Mutating an antibody Fv against a RelE/StbE mRNA interferase

The site on this target, a RelE/StbE mRNA interferase from Bacteroidota, poses a problem of mixed chemistry. Hydrophobic side chains lie among acidic and basic ones, across helices and a strand. A binder has to cover the nonpolar patches without stranding the charges beside them. All structures here are computed models of the complex, and all outcomes are predictions drawn from them, not measurements.

Target sequence: MEIRINKTFLKELAKIPRGQRKKVETFLFDHLQEYNHLFDIPGLKKLQGYKNYYRLRFGNYRAGIRYENNTIYFERLLHRKDMYKFYP

Starting Fv: VH: QVQLLESGGKLVKPGGSLRLSCAASGFTFSKWYMIWIRQAPGKGLEWISYINDDGSDTIYADSLMGRFTISRDNAKNSLYLQMNSLRTEDTAVYYCARATYFKIYTDPYLGGLLHWGQGTLVTVSS VL: DIVMTQSPLSLPVTPGEPASISCRSSQSLLRSNGFNYLEWYLQKPGQSPQLLIYLNYIPLSGVPDRFSGSGSGTDFTLKISRVEAEDAGVYYCMQVFQLPHTFGGGTKVEIK

Structure prediction before any mutation:
């Protein structure tokens, strides 16, 4: 599974509180490469009404994810109150 | 818990050969890119070599002049550095490190060396 | 290979004062994606190096807020807004723009 991270996601990662950033970093840098398939990722949920769009929960934050052609795209990192307003 | 442990550092005469090992645990070694880095006593860090996950791609610092070979055995969770024609300037602590790989759009990013071993000392002296 | 040049070589600093470390590359580290492919590391006495900052400006989560990275292209700066005793050690920049990667020569920060 190929891993791609959007510029917007990285800019948002840099702005979230340090404790929450640690959870995202641990997942991205230590755990993500261990998975072979999208649905092996714990806590992954499909966004209702959208094809190929998912989310992961990191405390009060959510990663907005797109999956196509065996490639996972990290597109947004938003507070839970904003996630469904602005993603996809 | 990610752990990297270098071994094999010892005193060797100039012109000799030595193989270093890096034992990996706490992660699926075969999925990760690995790097060797050295540091001569009282000197700065020097990037040595890189190997991808299946060992099909390797890159070396030009300063090594083809004397070193990086390899891996994924069945043994081990990374190796074969050092030949050793010189006194090869005296250093040798570290292995695990690299993070991803793409930003289509551009590869290889870096983020969060996990380093403690190093093994190679001394090259007459 | 990309040559990385750090200055100063040694930086004595009084606790509580700011510190600024320069790193220059022989070619641009900026990609079309808008990121500079530069990392900062700290090696404390007797320890292995530790990552502080990746992509020039993103601090690792365990890194105190007093550390920041700035610059673009060929000129980069690591700043410590108020140096503490635990910040002593040798700071290295590393380009990850192309293989082989290369480190700067290091800047030793000493607490006076």
């Amino acid at each position: 599974m190929e891993i791609r991270i959007n510029k917007t996601f990285l800019k948002e990662l840099a702005k979230i509180p340090r404790g929450q950033r640690k959870k995202v970093e641990t997942f991205l840098f230590d755990h993500l490469q261990e998975y072979n398939h999208l649905f092996d990722i714990p806590g992954l949920k499909k966004l209702q009404g959208y094809k190929n769009y998912y989310r992961l929960r990191f405390g009060n934050y959510r990663a907005g994810i797109r999956y196509e052609n065996n490639t996972i795209y990290f597109e947004r990192l938003l507070h839970r109150k904003d996630m469904y307003k602005f993603y996809p | 818990q990610v752990q990297l442990l270098e071994s094999g550092g010892k005193l060797v005469k100039p012109g000799g050969s030595l193989r270093l090992s890096c034992a990996a645990s706490g992660f699926t070694f075969s999925k990760w890119y690995m790097i060797w880095i050295r540091q001569a006593p009282g000197k700065g860090l020097e990037w040595i070599s890189y190997i991808n996950d299946d060992g099909s791609d390797t890159i070396y610092a030009d300063s090594l002049m083809g004397r070193f070979t990086i390899s891996r055995d994924n069945a043994k969770n081990s990374l190796y550095l074969q050092m030949n024609s050793l010189r006194t300037e090869d005296t250093a602590v040798y570290y292995c490190a695990r690299a993070t790989y991803f793409k930003i759009y289509t551009d590869p990013y290889l870096g983020g060396l969060l996990h380093w071993g403690q190093g093994t000392l190679v001394t090259v002296s007459s | 290979d990309i040559v990385m040049t750090q200055s100063p070589l040694s930086l004595p600093v009084t606790p509580g004062e700011p510190a600024s470390i320069s790193c220059r590359s022989s070619q641009s580290l900026l990609r079309s994606n808008g990121f500079n492919y530069l990392e900062w590391y700290l090696q404390k006495p007797g320890q292995s190096p530790q990552l502080l900052i990746y992509l020039n400006y993103i601090p690792l989560s365990g890194v105190p807020d007093r550390f920041s990275g700035s610059g673009s292209g060929t000129d980069f700066t690591l700043k410590i807004s108020r140096v503490e005793a635990e910040d002593a050690g040798v700071y290295y920049c590393m380009q990850v723009f192309q293989l082989p990667h290369t480190f700067g020569g290091g800047t030793k920060v000493e607490i006076k």

Binder residues carry H: for the heavy chain or L: for the light chain, and target residues have no prefix. Numbering runs sequentially along each chain and follows no antibody scheme.

In the starting model, CDR-H3 runs along the target strand from E2 to I5 and also reaches L10, F29 and D30. CDR-H1 sits near Q33 and E34, while the light chain meets helical residues from K7 to F29. This design is the first lead, and each candidate is made from the current lead and compared with it.

Candidate 1. With L to N at position H:114 and L to P at position L:60, predicted affinity is far lower. In CDR-H3, H:L114 rests against F29, whereas the asparagine hydrogen bonds to D30 instead. In CDR-L2, the leucine only grazes R21, E25 and F29, and the proline grazes E25 alone. Neighboring L:S61 loses a hydrogen bond to E25. Uncovering F29 or constraining the light-chain loop could each be responsible. The starting design remains the lead.

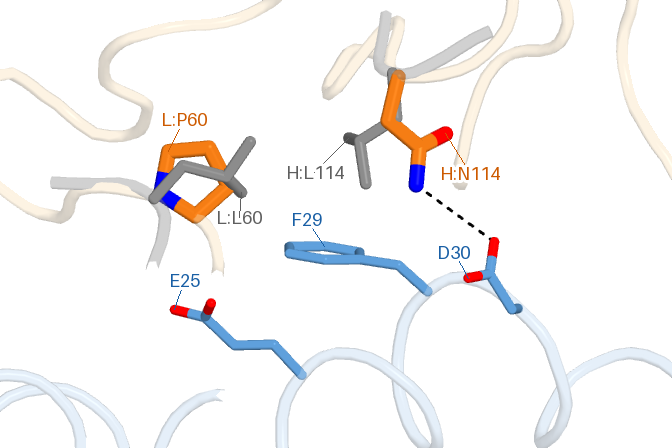
L to N at H:114 and L to P at L:60 beside E25, F29 and D30, with old side chains gray, new ones orange and target residues blue. Only one of the repeated predictions is pictured each time, with dashes for its possible hydrogen bonds; the description keeps to bonds found in a majority of the models.

Candidate 2. Predicted affinity is lower after Y to L at position H:101 and F to Y at position L:35. The CDR-H3 residue bonds to Q33 through its backbone, which leucine does equally well. In CDR-L1, tyrosine keeps the phenylalanine's packing against K7 and L10 and adds a hydrogen bond to the K7 backbone. These contacts do not explain the decline. Neither mutation is kept.

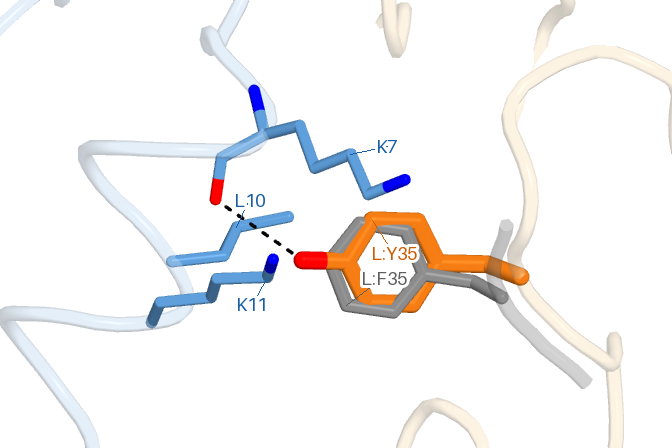
F to Y at L:35, shown with K7, L10 and K11.

Candidate 3. I to T at position H:104, made alone, gives far lower predicted affinity. This CDR-H3 isoleucine lies against L10, but threonine merely brushes I5 and L10. Threonine is also branched, yet it is shorter and carries a hydroxyl, so the likely cost is lost hydrophobic contact. The isoleucine stays.

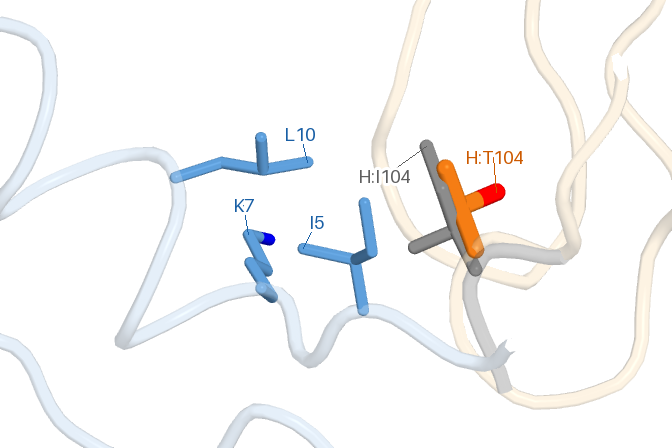
I to T at H:104, near I5, K7 and L10.

Candidate 4. For I to L at position L:58, predicted affinity is essentially unchanged. The CDR-L2 isoleucine touches L10 and A14, and leucine retains only A14. This position seems to tolerate a different aliphatic shape, perhaps because other residues still cover L10. The current lead stands.

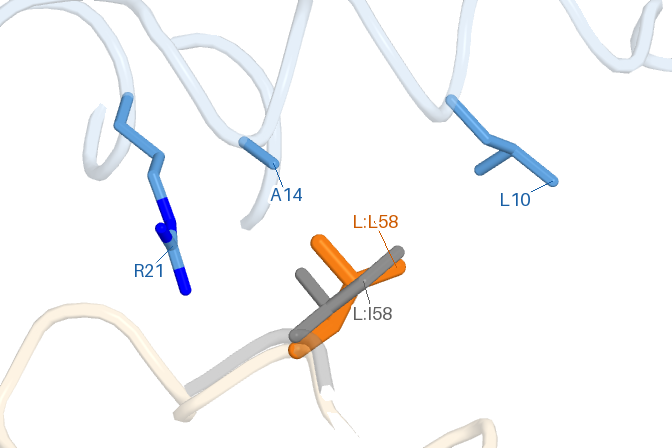
I to L at L:58, with L10, A14 and R21.

Candidate 5. I to S at position H:104 leaves predicted affinity lower. Serine gives up the packing on L10 and hydrogen bonds to the backbone of I5, while H:K103 stops packing against E2. The new bond may explain why serine costs less than threonine, but it apparently cannot replace the nonpolar contact. The mutation is dropped.

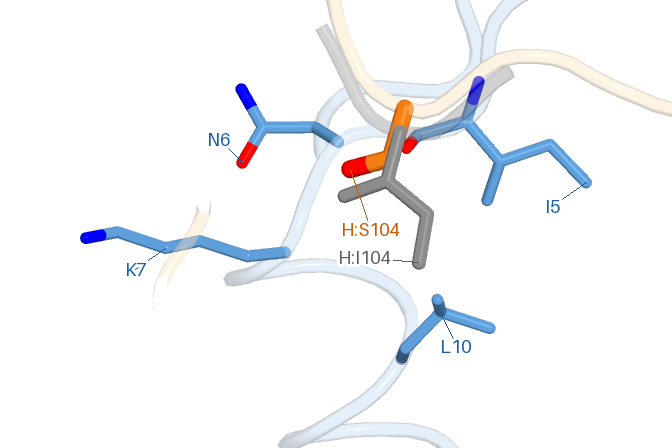
I to S at H:104, alongside I5, N6, K7 and L10.

Candidate 6. Pairing T to S at position H:106 with L to H at position L:60 gives higher predicted affinity. Either residue at H:106 makes only glancing contact with R4. At L:60, histidine hydrogen bonds to E25, a carboxylate that leucine has no means of bonding to. Elsewhere, H:F102 gains packing on F29 and L:Y57 on A14. H:K31 loses its packing on E34, H:W32 its packing on F29, and H:Y101 its backbone bond to Q33. The histidine bond is a plausible source of the gain, though neither mutation is tested alone. This candidate becomes the current lead.

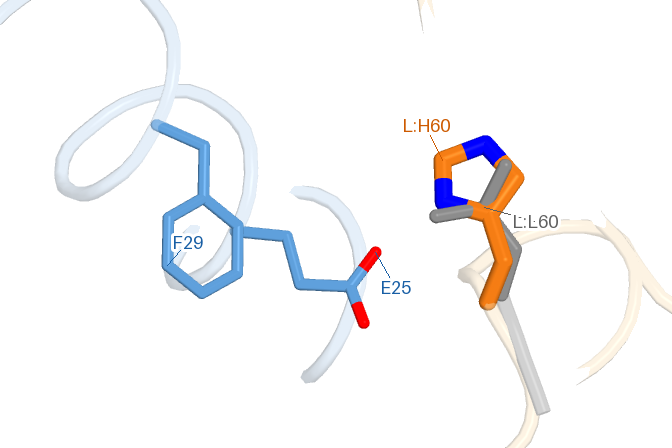
L to H at L:60, next to E25 and F29.

Candidate 7. T to L at position H:28 and T to V at position H:100 together yield higher predicted affinity. In CDR-H1, leucine keeps the backbone bond to E34 and exchanges the threonine's side-chain bond for packing against that glutamate. In CDR-H3, valine meets F29 as threonine does, but with a methyl in place of the hydroxyl. H:W32 now packs on F29 and E34. H:K31 regains packing on E34 but loses hydrogen bonds to Q33 and E34, and H:K103 no longer packs on R4. Better nonpolar coverage may outweigh the lost bonds, although the credit cannot be divided. Both mutations carry forward.

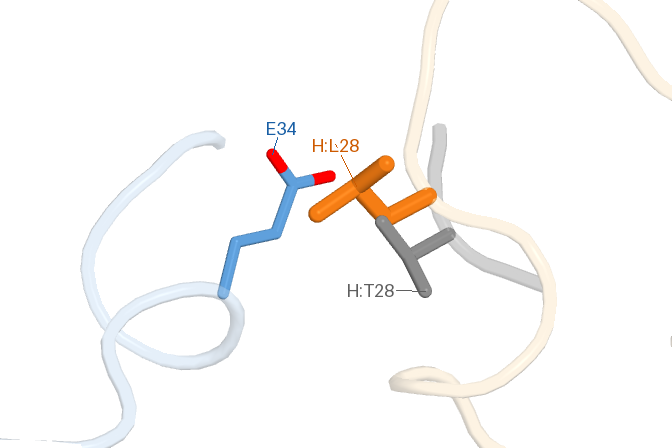
T to L at H:28, shown with E34.

Candidate 8. Predicted affinity is far lower with I to F at position H:104. The ring keeps contact with L10 and reaches I5 as well, so the contacts alone do not account for the result. Taken with the threonine and serine variants, it suggests that this spot needs a particular size and shape as well as hydrophobicity. The current lead is retained.

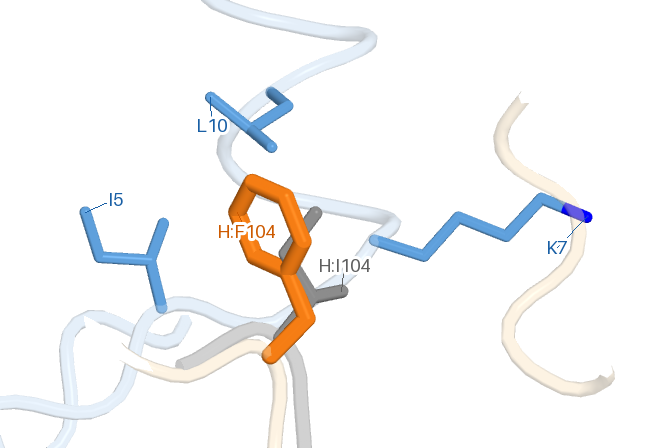
I to F at H:104, with I5, K7 and L10.

Candidate 9. K to N at position H:103 with P to Q at position L:59 leaves predicted affinity about level. The lysine forms a salt bridge with E2 but sits close to the like charge of R4. Asparagine hydrogen bonds to E2 and the I3 backbone, packs on R4, and preserves the backbone pairing with I3 and I5. H:Y105 gains a backbone bond to I5. In CDR-L2, glutamine keeps the proline's backbone bond to R21. Relief of repulsion may offset the lost salt bridge. Neither mutation is adopted.

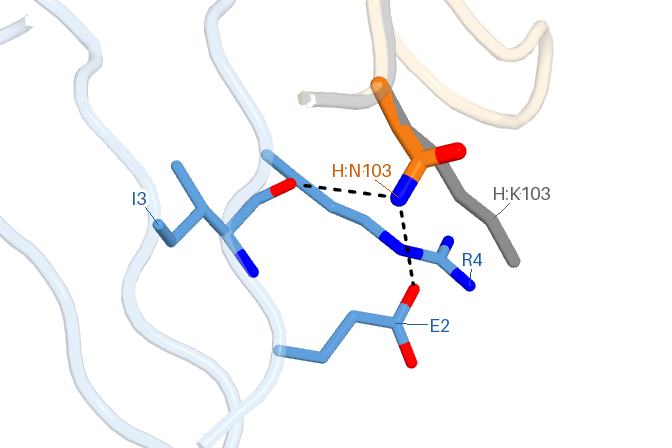
K to N at H:103, beside E2, I3 and R4.

Candidate 10. After R to N at position H:98 and L to F at position L:55, predicted affinity is far lower. The CDR-H3 arginine forms a salt bridge with D30 and bonds to the F29 backbone, whereas the short, neutral asparagine makes no lasting contact. In CDR-L2, phenylalanine packs on L10 as leucine does. Peripheral contacts shift both ways, with L:N33 gaining a backbone bond to K7 and H:W32 losing packing on E34. The missing charge partner for D30 is the likeliest cause, but the bulkier ring may contribute. The pair is set aside.

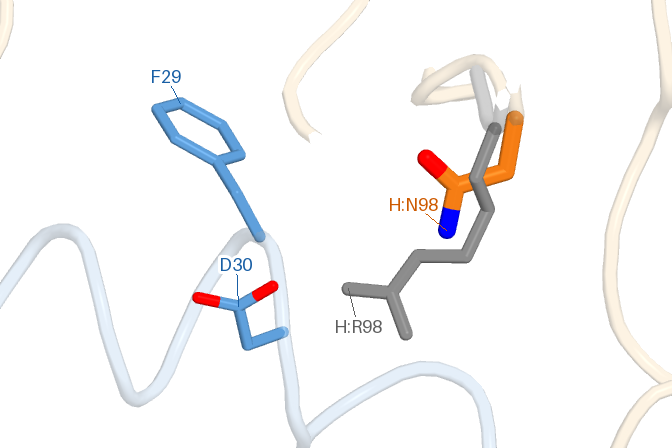
R to N at H:98, near F29 and D30.

Candidate 11. L to D at position H:114 plus F to L at position L:35 results in far lower predicted affinity. Aspartate abandons F29 and places a negative charge near D30, and H:R98 loses its bond to the F29 backbone. The smaller residue at L:35 still touches K7 but no longer L10. Repulsion and reduced coverage of both hydrophobic residues probably add up, though their shares are unknown. The current lead holds.

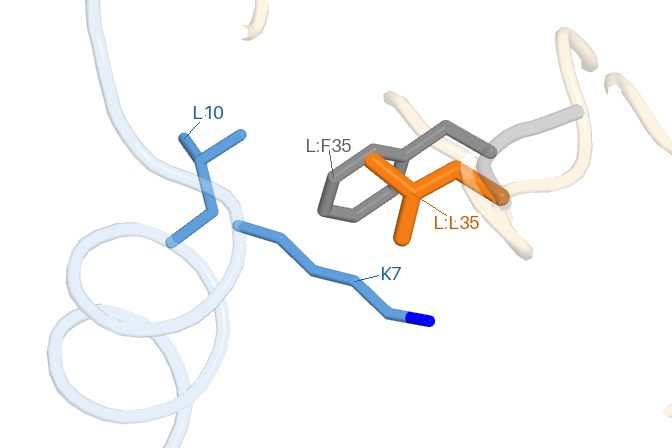
F to L at L:35, with K7 and L10.

Candidate 12. Combining I to V at position H:104 with Y to K at position L:54 makes predicted affinity far lower. Valine still meets L10, though with one less carbon. The framework tyrosine hydrogen bonds to E25 and packs on E25 and F29. Lysine forms a salt bridge with E25 and keeps packing only on F29. L:L55 also loses touch with L10. An exposed salt bridge may be poor compensation for an aromatic ring, but the valine could equally be at fault. Both are discarded.

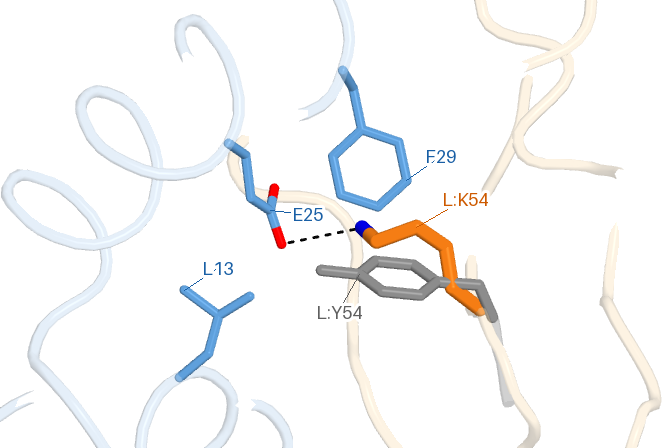
Y to K at L:54, among L13, E25 and F29.

Candidate 13. With G to L at position H:112 alone, predicted affinity is higher. This CDR-H3 glycine has no stable contact with the target, while leucine reaches F29. H:K103 regains packing on R4, but H:L114 no longer packs on F29 and H:R98 loses its bond to that residue's backbone. The new leucine appears to take over covering the ring, and replacing glycine may also steady the loop. This is now the current lead.

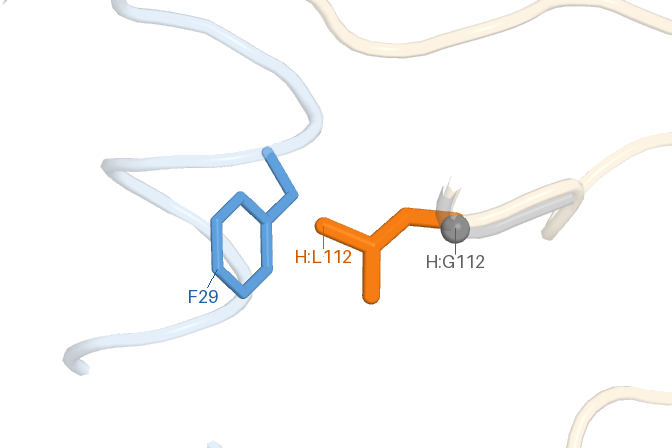
G to L at H:112, shown with F29.

Candidate 14. Predicted affinity is far lower for W to I at position H:32 with Y to F at position L:54. The CDR-H1 tryptophan spans F29, D30, Q33 and E34 and hydrogen bonds to E34, whereas isoleucine reaches only Q33. Phenylalanine at L:54 keeps F29 but loses both the bond to E25 and the packing against it. H:R98 trades its D30 salt bridge for a bond to the D30 backbone, and H:L28 loses its bond to E34. Each mutation removes a donor from a glutamate, and either could matter. Neither is carried forward.

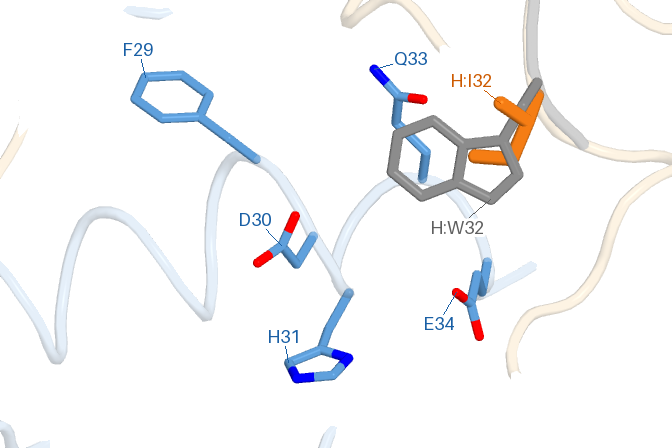
W to I at H:32, with F29, D30, H31, Q33 and E34.

Candidate 15. W to Y at position H:32 and Y to L at position H:105 leave predicted affinity much the same. Tyrosine at H:32 keeps the E34 bond and the packing on Q33 and E34. It stops packing on F29 and D30 but bonds to the D30 backbone, and H:L114 returns to F29. In CDR-H3, H:Y105 packs on N6 and K7 and bonds to R4 through its backbone, while leucine instead pairs with the I5 backbone. An aromatic donor may be enough at H:32, unless the two mutations offset each other. The current lead is unchanged.

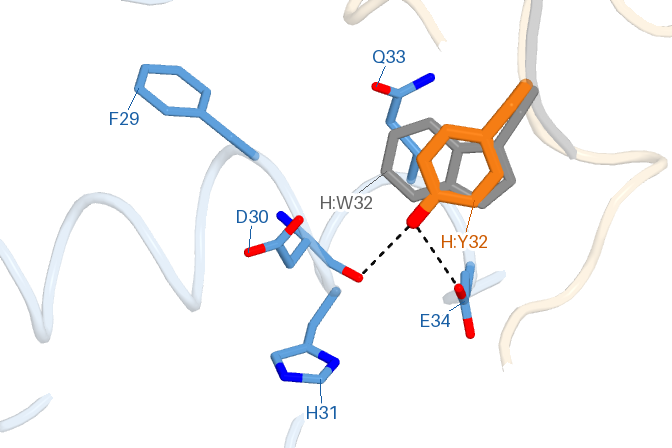
W to Y at H:32, with F29, D30, H31, Q33 and E34.

The best design overall is candidate 13. It carries T to L at H:28, T to V at H:100, T to S at H:106, G to L at H:112 and L to H at L:60. Its predicted affinity is far higher than that of the starting Fv, and its interface is modeled with confidence.

Final Fv: VH: QVQLLESGGKLVKPGGSLRLSCAASGFLFSKWYMIWIRQAPGKGLEWISYINDDGSDTIYADSLMGRFTISRDNAKNSLYLQMNSLRTEDTAVYYCARAVYFKIYSDPYLGLLLHWGQGTLVTVSS VL: DIVMTQSPLSLPVTPGEPASISCRSSQSLLRSNGFNYLEWYLQKPGQSPQLLIYLNYIPHSGVPDRFSGSGSGTDFTLKISRVEAEDAGVYYCMQVFQLPHTFGGGTKVEIK

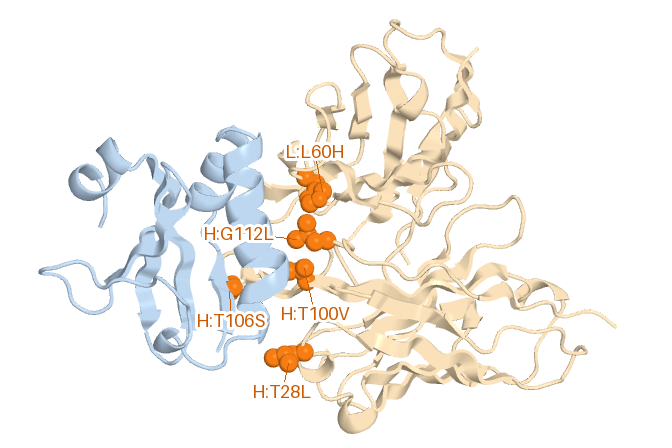
The whole final complex, with the target pale blue, the binder pale orange and side chains that differ from the start as orange spheres.

For this target, the predictions favor nonpolar coverage of F29 and L10. Around F29, that means leucine at H:112, the one gain traced to a single mutation, along with H:V100, H:F102 and the rings of H:W32 and L:Y54. At L10, they favor isoleucine at H:104, supported by L:F35 and L:L55, with some freedom of aliphatic shape at L:58.

The neighboring acids appear to want partners, though this evidence comes from paired mutations. The favored arrangement has arginine at H:98 for D30, tyrosine at L:54 and histidine at L:60 for E25, and an aromatic donor at H:32 with leucine at H:28 for E34. Along the strand, H:103 pairs through its backbone with I3 and I5, and either lysine or asparagine seems acceptable.

The predictions argue against small polar or bulky aromatic residues at H:104 and, less certainly, against polar or acidic residues at H:114 and loss of the rings at H:32 and L:54. An added hydrogen bond or salt bridge is not by itself a sign of higher predicted affinity, particularly when it comes at the expense of packing on L10 or F29.